A nanobody against an NLP/P60 protein

A glutamate on a helix of the NLP/P60 protein from Leadbetterella byssophila offers a binder a negative charge right beside a hydrophobic isoleucine. This site is where our starting nanobody sits.

The target sequence, possibly one domain of the protein: MRKQILLIALVLFFASCKKNSAPAANKNQILPDIALRYKGTPYKYGGNTAQGMDCSGLVFRTFAELNRSFPRSSYEQAEIFPSVPQSQIREGDLLYFKIGKTKQINHTGIVTRVVNKETIMFIHSSSSAGVREDNLYSKYWAPKFVKATRPKI

The starting nanobody: DVQLVESGGGLVQPGGSLRLSCAYSGSISSWGAIDWYRQAPGKERELVAGIFRLRRTKADSTNYADSVKGRFTISRDSAKNTVYLQMNSLKPEDTAVYYCNAVNFGRSRANEYWGQGTQVTVSS

Co-folded model of the target and the binder:
Amino acid sequence: MRKQILLIALVLFFASCKKNSAPAANKNQILPDIALRYKGTPYKYGGNTAQGMDCSGLVFRTFAELNRSFPRSSYEQAEIFPSVPQSQIREGDLLYFKIGKTKQINHTGIVTRVVNKETIMFIHSSSSAGVREDNLYSKYWAPKFVKATRPKI
Amino acid sequence: DVQLVESGGGLVQPGGSLRLSCAYSGSISSWGAIDWYRQAPGKERELVAGIFRLRRTKADSTNYADSVKGRFTISRDSAKNTVYLQMNSLKPEDTAVYYCNAVNFGRSRANEYWGQGTQVTVSS
């Protein structure tokens, strides 16, 4: 039982610690981690930079950071990836909403945390407050929710 | 498997035009992206333009890097399995190897495919 067995046991222990920080095994965190860098960015219609961004601009910029193309408008973004049932929403999913009297999706965000069945946090660019996290199941957002989609990256 | 073959590169003077073609074979999901990238010597590969097929309407949605907006146009001819990049008002800084990229949705994750590239040189 040489250093190899101790190293294997130590690797399993350190692998557990490193596994909690391993990026390749947690693909669900890629988009949320990028988007969270923009928390606090002011709102700007048509914007997609750290100087200001709108809701679909945040999502567009998140994909641009991965050197990947994505549609600019929220209603087109909603048509790229497959929908997922609301009960299966997980971190990294995209959320789509209708705000106001509209037939078309006009708002979007990225799921950052699934806390429990009544609290799913998402990051988005709010027209009133800029880039922030809100709860999908809040009184304001829950009735506006249309669908979730799951990116494949 | 998806195979991508770029063509249409060449030498052109500043202000000139070229049209690149990306012929693709195999099964490409209409849900995936087909994109043009470029890589200048000593630089990282950068996205130039992308084309997406919308699920509901089957229409194409396009976007462009800021550096090429208004000068480049991406389009698709699905009957010919080809994506085009029309490049107008070319500048010396557009000199690069241009690559076609396709993303196909598999069961567990998206699969990414690259062509071999075509050289575009803009110089007087």
């Amino acid at each position: 039982m040489r250093k190899q067995i101790l190293l294997i046991a130590l690797v399993l222990f350190f692998a557990s610690c490193k596994k909690n920080s391993a990026p390749a095994a947690n693909k669900n965190q890629i988009l949320p981690d990028i988007a969270l860098r923009y928390k606090g960015t002011p709102y700007k219609y048509g914007g997609n930079t750290a100087q200001g961004m709108d809701c679909s601009g945040l999502v567009f910029r998140t994909f641009a950071e991965l050197n990947r193309s994505f549609p600019r408008s929220s209603y087109e973004q909603a048509e790229i990836f497959p929908s997922v049932p609301q009960s299966q929403i997980r971190e990294g999913d995209l959320l789509y909403f209708k705000i106001g009297k509209t037939k078309q999706i006009n708002h979007t965000g990225i799921v950052t945390r699934v806390v429990n069945k009544e609290t799913i946090m998402f990051i988005h660019s709010s027209s009133s407050a800029g880039v922030r996290e809100d709860n999908l199941y809040s009184k304001y957002w829950a009735p506006k929710f249309v669908k979730a989609t799951r990116p494949k990256i | 498997d998806v195979q991508l073959v770029e063509s249409g590169g060449g030498l052109v003077q500043p202000g000139g035009s070229l049209r690149l073609s990306c012929a693709y074979s195999g099964s490409i999901s209409s849900w995936g992206a087909i994109d043009w990238y470029r890589q200048a010597p000593g630089k990282e590969r950068e996205l130039v333009a992308g084309i997406f097929r919308l699920r509901r309407t089957k229409a194409d949605s396009t976007n462009y890097a800021d550096s090429v907006k208004g000068r480049f146009t991406i389009s698709r001819d699905s009957a010919k399995n080809t994506v085009y990049l029309q490049m107008n008002s070319l500048k010396p800084e557009d000199t690069a190897v241009y690559y076609c990229n396709a993303v196909n949705f598999g069961r567990s994750r998206a699969n990414e495919y690259w062509g071999q590239g075509t050289q575009v040189t803009v110089s007087s």

Structures here are computed, and each effect on binding comes from a calculation on the interface, not from an experiment. Numbering runs sequentially along each chain and follows no antibody scheme.

The glutamate is target E79, in a helix with E76 and I80, and the nanobody's CDR2 lies against it. The framework and CDR1 meet the target loop from N67 to P71, while CDR3 reaches target F81 and K152. Mutations are always in the nanobody, and each candidate is compared with the parent sequence, the best design so far.

Q: What happens with D35T+F52L+R55L, spanning CDR1 and CDR2?

A: The candidate ranks far lower, with no reliable binding pose. In the parent sequence, D35 hydrogen-bonds to target S69, F52 rests against S69, F70, P71 and I80, and R55 lies along E79 and P82 while bonding to the I80 backbone. Leucine probably replaces neither a broad ring nor a long hydrogen-bond donor well.

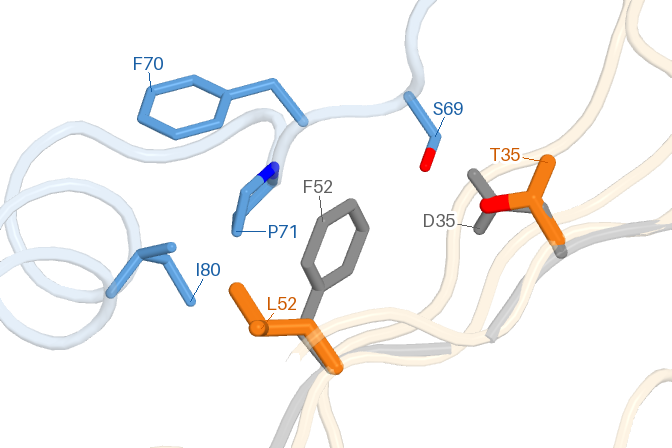
F52L and D35T overlaid on the parent pose near target S69, F70, P71 and I80, with old side chains gray, new ones orange and target residues blue. These views use one predicted model apiece and draw its polar contacts as dashes; only those that persist from model to model count as bonds in the text.

Q: How does CDR2 take R53S+L54V?

A: Predicted binding is sharply reduced, and the placement becomes uncertain. Nanobody R53 only grazes target E79, but L54 packs against both E76 and E79. Valine may be too short to reach them, and losing arginine removes a positive charge near an acidic helix.

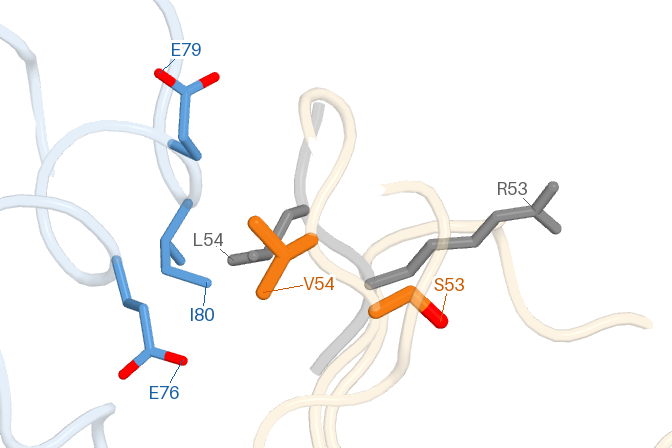
L54V and R53S beside target E76, E79 and I80.

Q: What about F52L+L54H, also in CDR2?

A: Computed binding goes far down, leaving no trustworthy pose. The nanobody gives up its ring against target P71 and I80, and histidine puts a polar ring where leucine lay along E76 and E79. Glutamates have nonpolar stems, which may explain why leucine suits that spot.

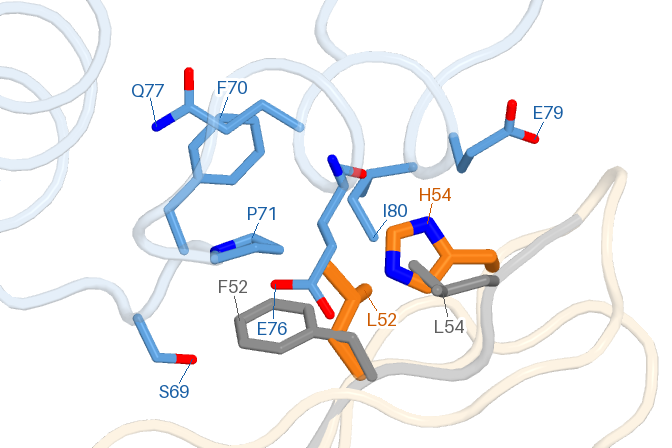
F52L and L54H on the parent pose, with target P71, E76, E79 and I80.

Q: Take D35F+R55S+R107A, one mutation in each CDR. What follows?

A: The set is expected to hurt greatly, and no convincing complex forms. Phenylalanine cannot keep D35's hydrogen bond to target S69, and serine is probably too short to cover E79 and P82 as R55 does. Nanobody R107 has only a faint contact with target K152 to lose.

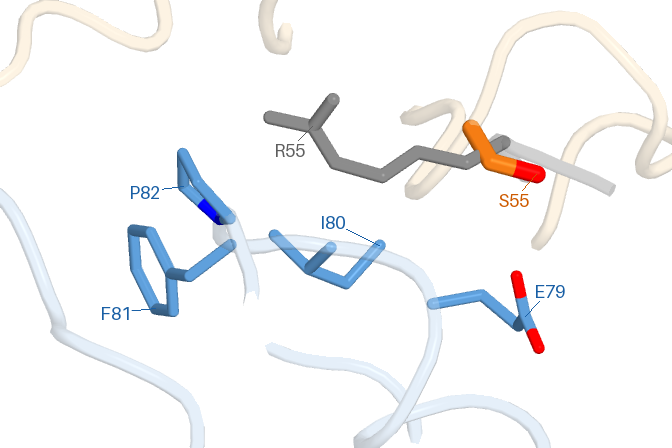
R55S on the parent pose, beside target E79, I80, F81 and P82.

Q: How does F52M+L54F+V103T compare?

A: It ranks much lower and cannot be placed with confidence. Both CDR2 positions stay hydrophobic, but a flexible chain replaces the ring at target P71, and a bulky ring replaces the leucine at E76 and E79. Shape seems to matter as well as greasiness. V103, in CDR3, hardly meets target R68 to begin with.

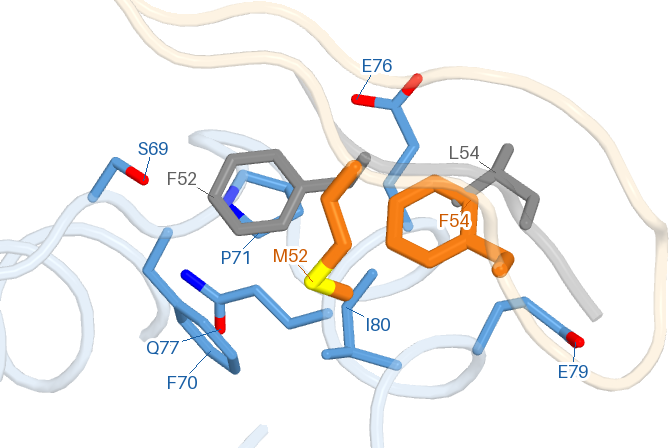
F52M and L54F on the parent pose, with target P71, E76, E79 and I80.

Q: What comes of D35A+F105L+G106T, in CDR1 and CDR3?

A: Predicted binding is essentially unchanged, so the parent sequence stays. A35 loses the hydrogen bond to target S69, and T106 loses glycine's backbone bond to target K152. L105 packs against F81 and K152 much as phenylalanine does. Those bonds look dispensable, unless gains and losses are cancelling.

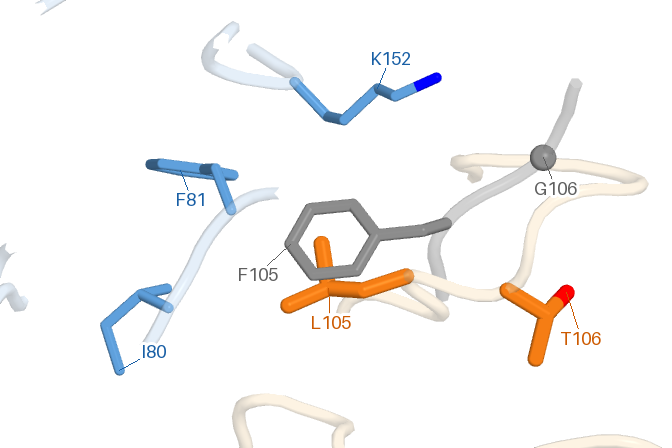
F105L and G106T near target I80, F81 and K152, with the old binder laid onto the new pose.

Q: And F52D+V103A+E112D, in CDR2 and CDR3?

A: These are predicted to impair binding severely, and the pose is unresolved. Nanobody V103 and E112 merely brush target R68 in the parent sequence. The likelier cause is F52D, which puts a small charged group against the largely nonpolar patch of target F70, P71 and I80.

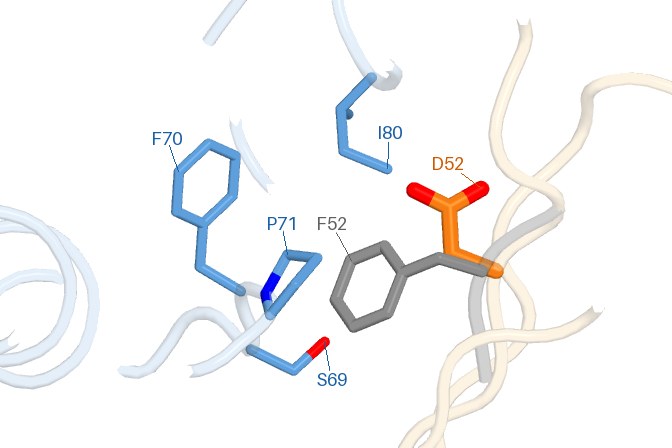
F52D on the parent pose, facing target S69, F70, P71 and I80.

Q: Where does R55W+E112M land?

A: It ranks far below the parent sequence, without a dependable pose. Tryptophan is large, but rigid and uncharged, so it may be unable to follow R55's path along target E79 and P82 and still bond to the I80 backbone. Methionine also removes the nanobody's negative charge near target R68.

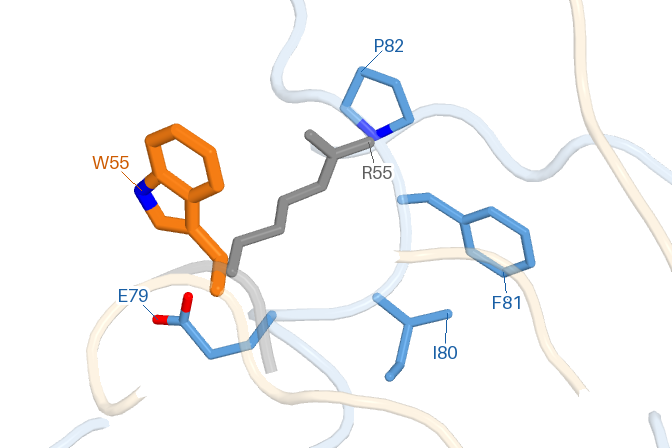
R55W on the parent pose, alongside target E79, I80, F81 and P82.

Q: What is the effect of F52P+R53N+A110K?

A: Computed binding goes down steeply, and no position on the target is well supported. Proline removes the ring covering target S69 to P71 and may distort CDR2, while asparagine drops a positive charge near E79. In CDR3, A110 rests on target K152, so lysine there could bring like charges together.

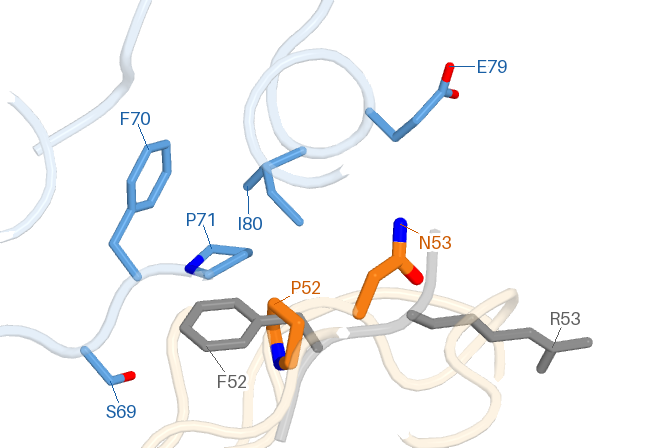
F52P and R53N on the parent pose, near target P71, E79 and I80.

Q: Suppose we make L54I+G106Y. What then?

A: Predicted binding is greatly reduced, with the pose in doubt. Isoleucine matches leucine in size but branches closer to the backbone, which may spoil the fit against target E76 and E79. Tyrosine adds considerable bulk where the backbone of nanobody G106 bonds to target K152. Either could be responsible.

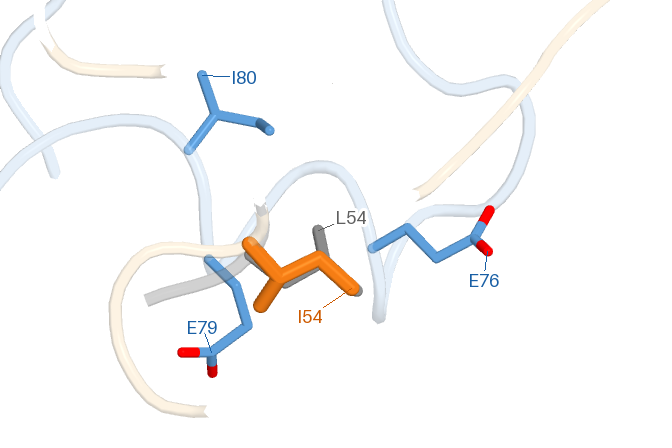
L54I next to target E76, E79 and I80.

Q: How does R56S+F105Y+R107T fare, across CDR2 and CDR3?

A: It ranks far higher and becomes the parent sequence. S56 keeps the backbone bond to target E79 and swaps arginine's salt bridge for a short side-chain hydrogen bond. Y105 still packs on target F81 and K152, now also reaches I80, and bonds to K152 through its backbone. T107 makes a backbone bond to K152, which arginine only skimmed.

Removing a positive charge near that lysine may let CDR3 settle closer, though the three mutations share the credit. In this design, nanobody E112 also forms a salt bridge with target R68.

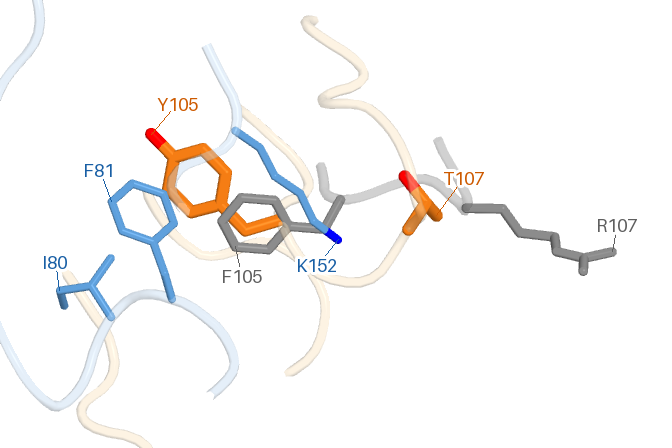
F105Y and R107T with target I80, F81 and K152.

Q: On this parent sequence, what does F52Y+S108D do?

A: The pair is expected to hurt badly. Y52 keeps the ring's packing and adds hydrogen bonds to target S69 and the F70 backbone, while D108 loses serine's slight touch on K152. But the pose shifts. Despite some new contacts, nanobody R55 loses a backbone bond to target E79, E112 loses its salt bridge to R68, and R109 approaches the like-charged target K27. Local hydrogen bonds may be a poor trade for disturbing the wider fit.

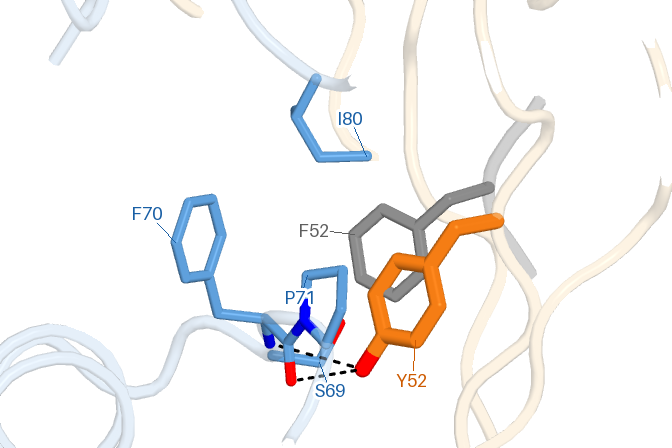
F52Y against target S69, F70, P71 and I80.

Q: What do you expect from L54R+E112L?

A: The candidate ranks much lower. R54 gains a salt bridge to target E79 and packs on Y75, but leaves E76, which leucine covered. L112 cannot keep the salt bridge to target R68. The new charge pair apparently fails to make up for the lost pair and packing.

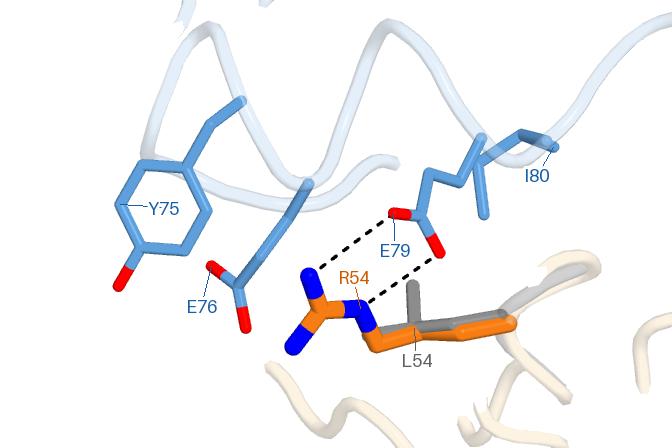
L54R among target Y75, E76, E79 and I80.

Q: How about R55K+T107E+S108D?

A: Computed binding goes down by a wide margin, and the pose moves. K55 retains a backbone bond to target E79 but loses arginine's packing on E79, F81 and P82 and its bond to the I80 backbone. Positive charge alone seems insufficient here. E107 gives up the backbone bond to target K152, D108 only grazes I153, and neither acid pairs with the lysine.

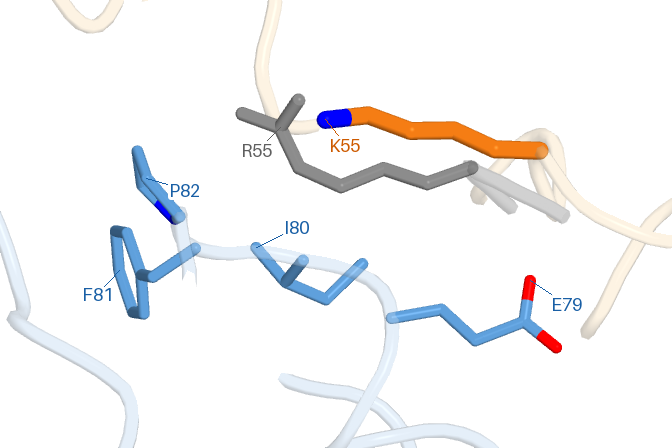
R55K beside target E79, I80, F81 and P82.

Q: What results from F52N+L54A+S56L, all in CDR2?

A: They are predicted to impair binding heavily, and no credible pose emerges. Asparagine and alanine offer much less nonpolar surface to target P71, I80 and the glutamate stems. Leucine lacks the hydroxyl with which S56 bonds to target E79.

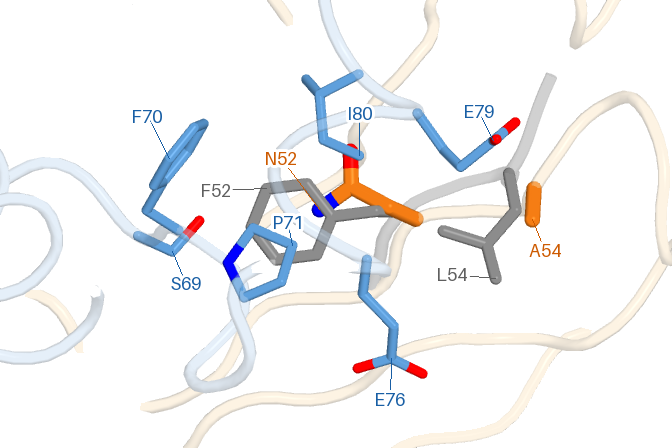
F52N and L54A on the parent pose, with target P71, E76, E79 and I80.

Q: What does A33I+G106T bring, in CDR1 and CDR3?

A: Predicted binding is improved, and this becomes the parent sequence. A33 has no lasting contact, whereas the longer I33 packs against target I80. T106 loses glycine's faint touch on target K152, and nanobody A110 also comes off that lysine. The added hydrophobic contact is the plausible source of the gain, although A33I is never tested alone.

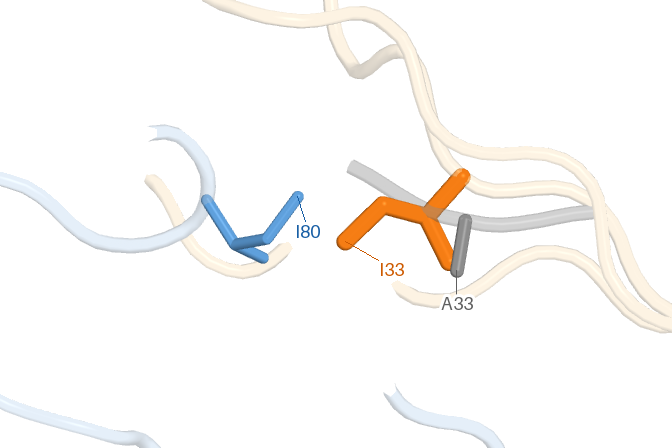
A33I next to target I80.

Q: What is the outcome of G32A+R109T, in the same two loops?

A: It ranks lower, so the parent sequence is kept. Nanobody position 32 has no stable target contact before or after, T109 loses a marginal contact with target K152, and I33 even gains packing on F81. The contacts do not explain the drop.

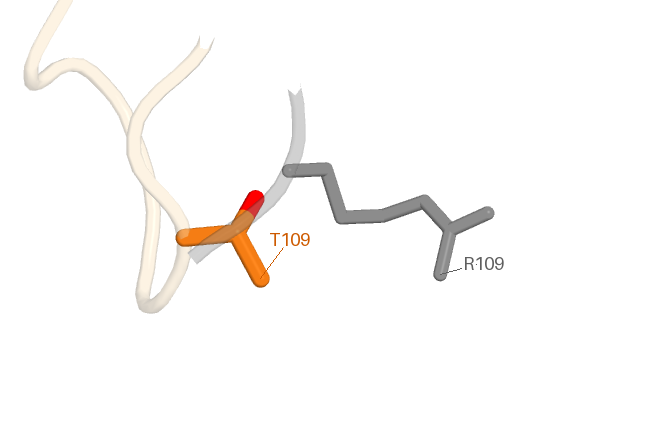
R109T, with the old binder laid onto the new pose and no target residue close enough to draw.

The best design overall carries A33I+R56S+F105Y+G106T+R107T. It ranks far higher than the start, and its interface is predicted with confidence.

Its sequence: DVQLVESGGGLVQPGGSLRLSCAYSGSISSWGIIDWYRQAPGKERELVAGIFRLRSTKADSTNYADSVKGRFTISRDSAKNTVYLQMNSLKPEDTAVYYCNAVNYTTSRANEYWGQGTQVTVSS

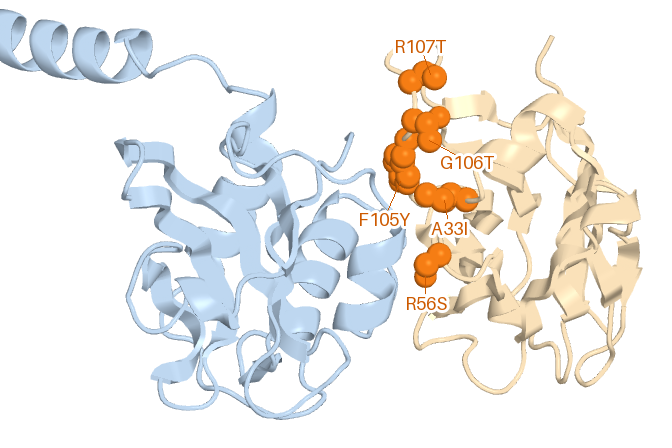
The final complex, with the target pale blue, the nanobody pale orange and side chains that differ from the start as orange spheres.

So what does this target want? The predictions favor a CDR2 with phenylalanine at 52 over target P71 and I80, leucine at 54 along E76 and E79, and arginine at 55 spanning E79 to P82. Every candidate that changes any of these ranks far lower, though always with more than one mutation present.

Around that core, they favor hydrophobic cover for target I80 and F81, from isoleucine at 33 and tyrosine at 105. Small hydroxyl residues suit 56, which bonds to target E79, and 107, whose backbone meets K152. Glutamate at 112 pairs with target R68. The framework stays as it began, with Y37, R45 and L47 at target N67, S61 at E76, and N63 at F60 and F70. Positions 35 and 106 appear more forgiving.

The predictions argue against even conservative swaps at 52, 54 and 55, and against adding a charge or hydrogen bond at the cost of the surrounding fit.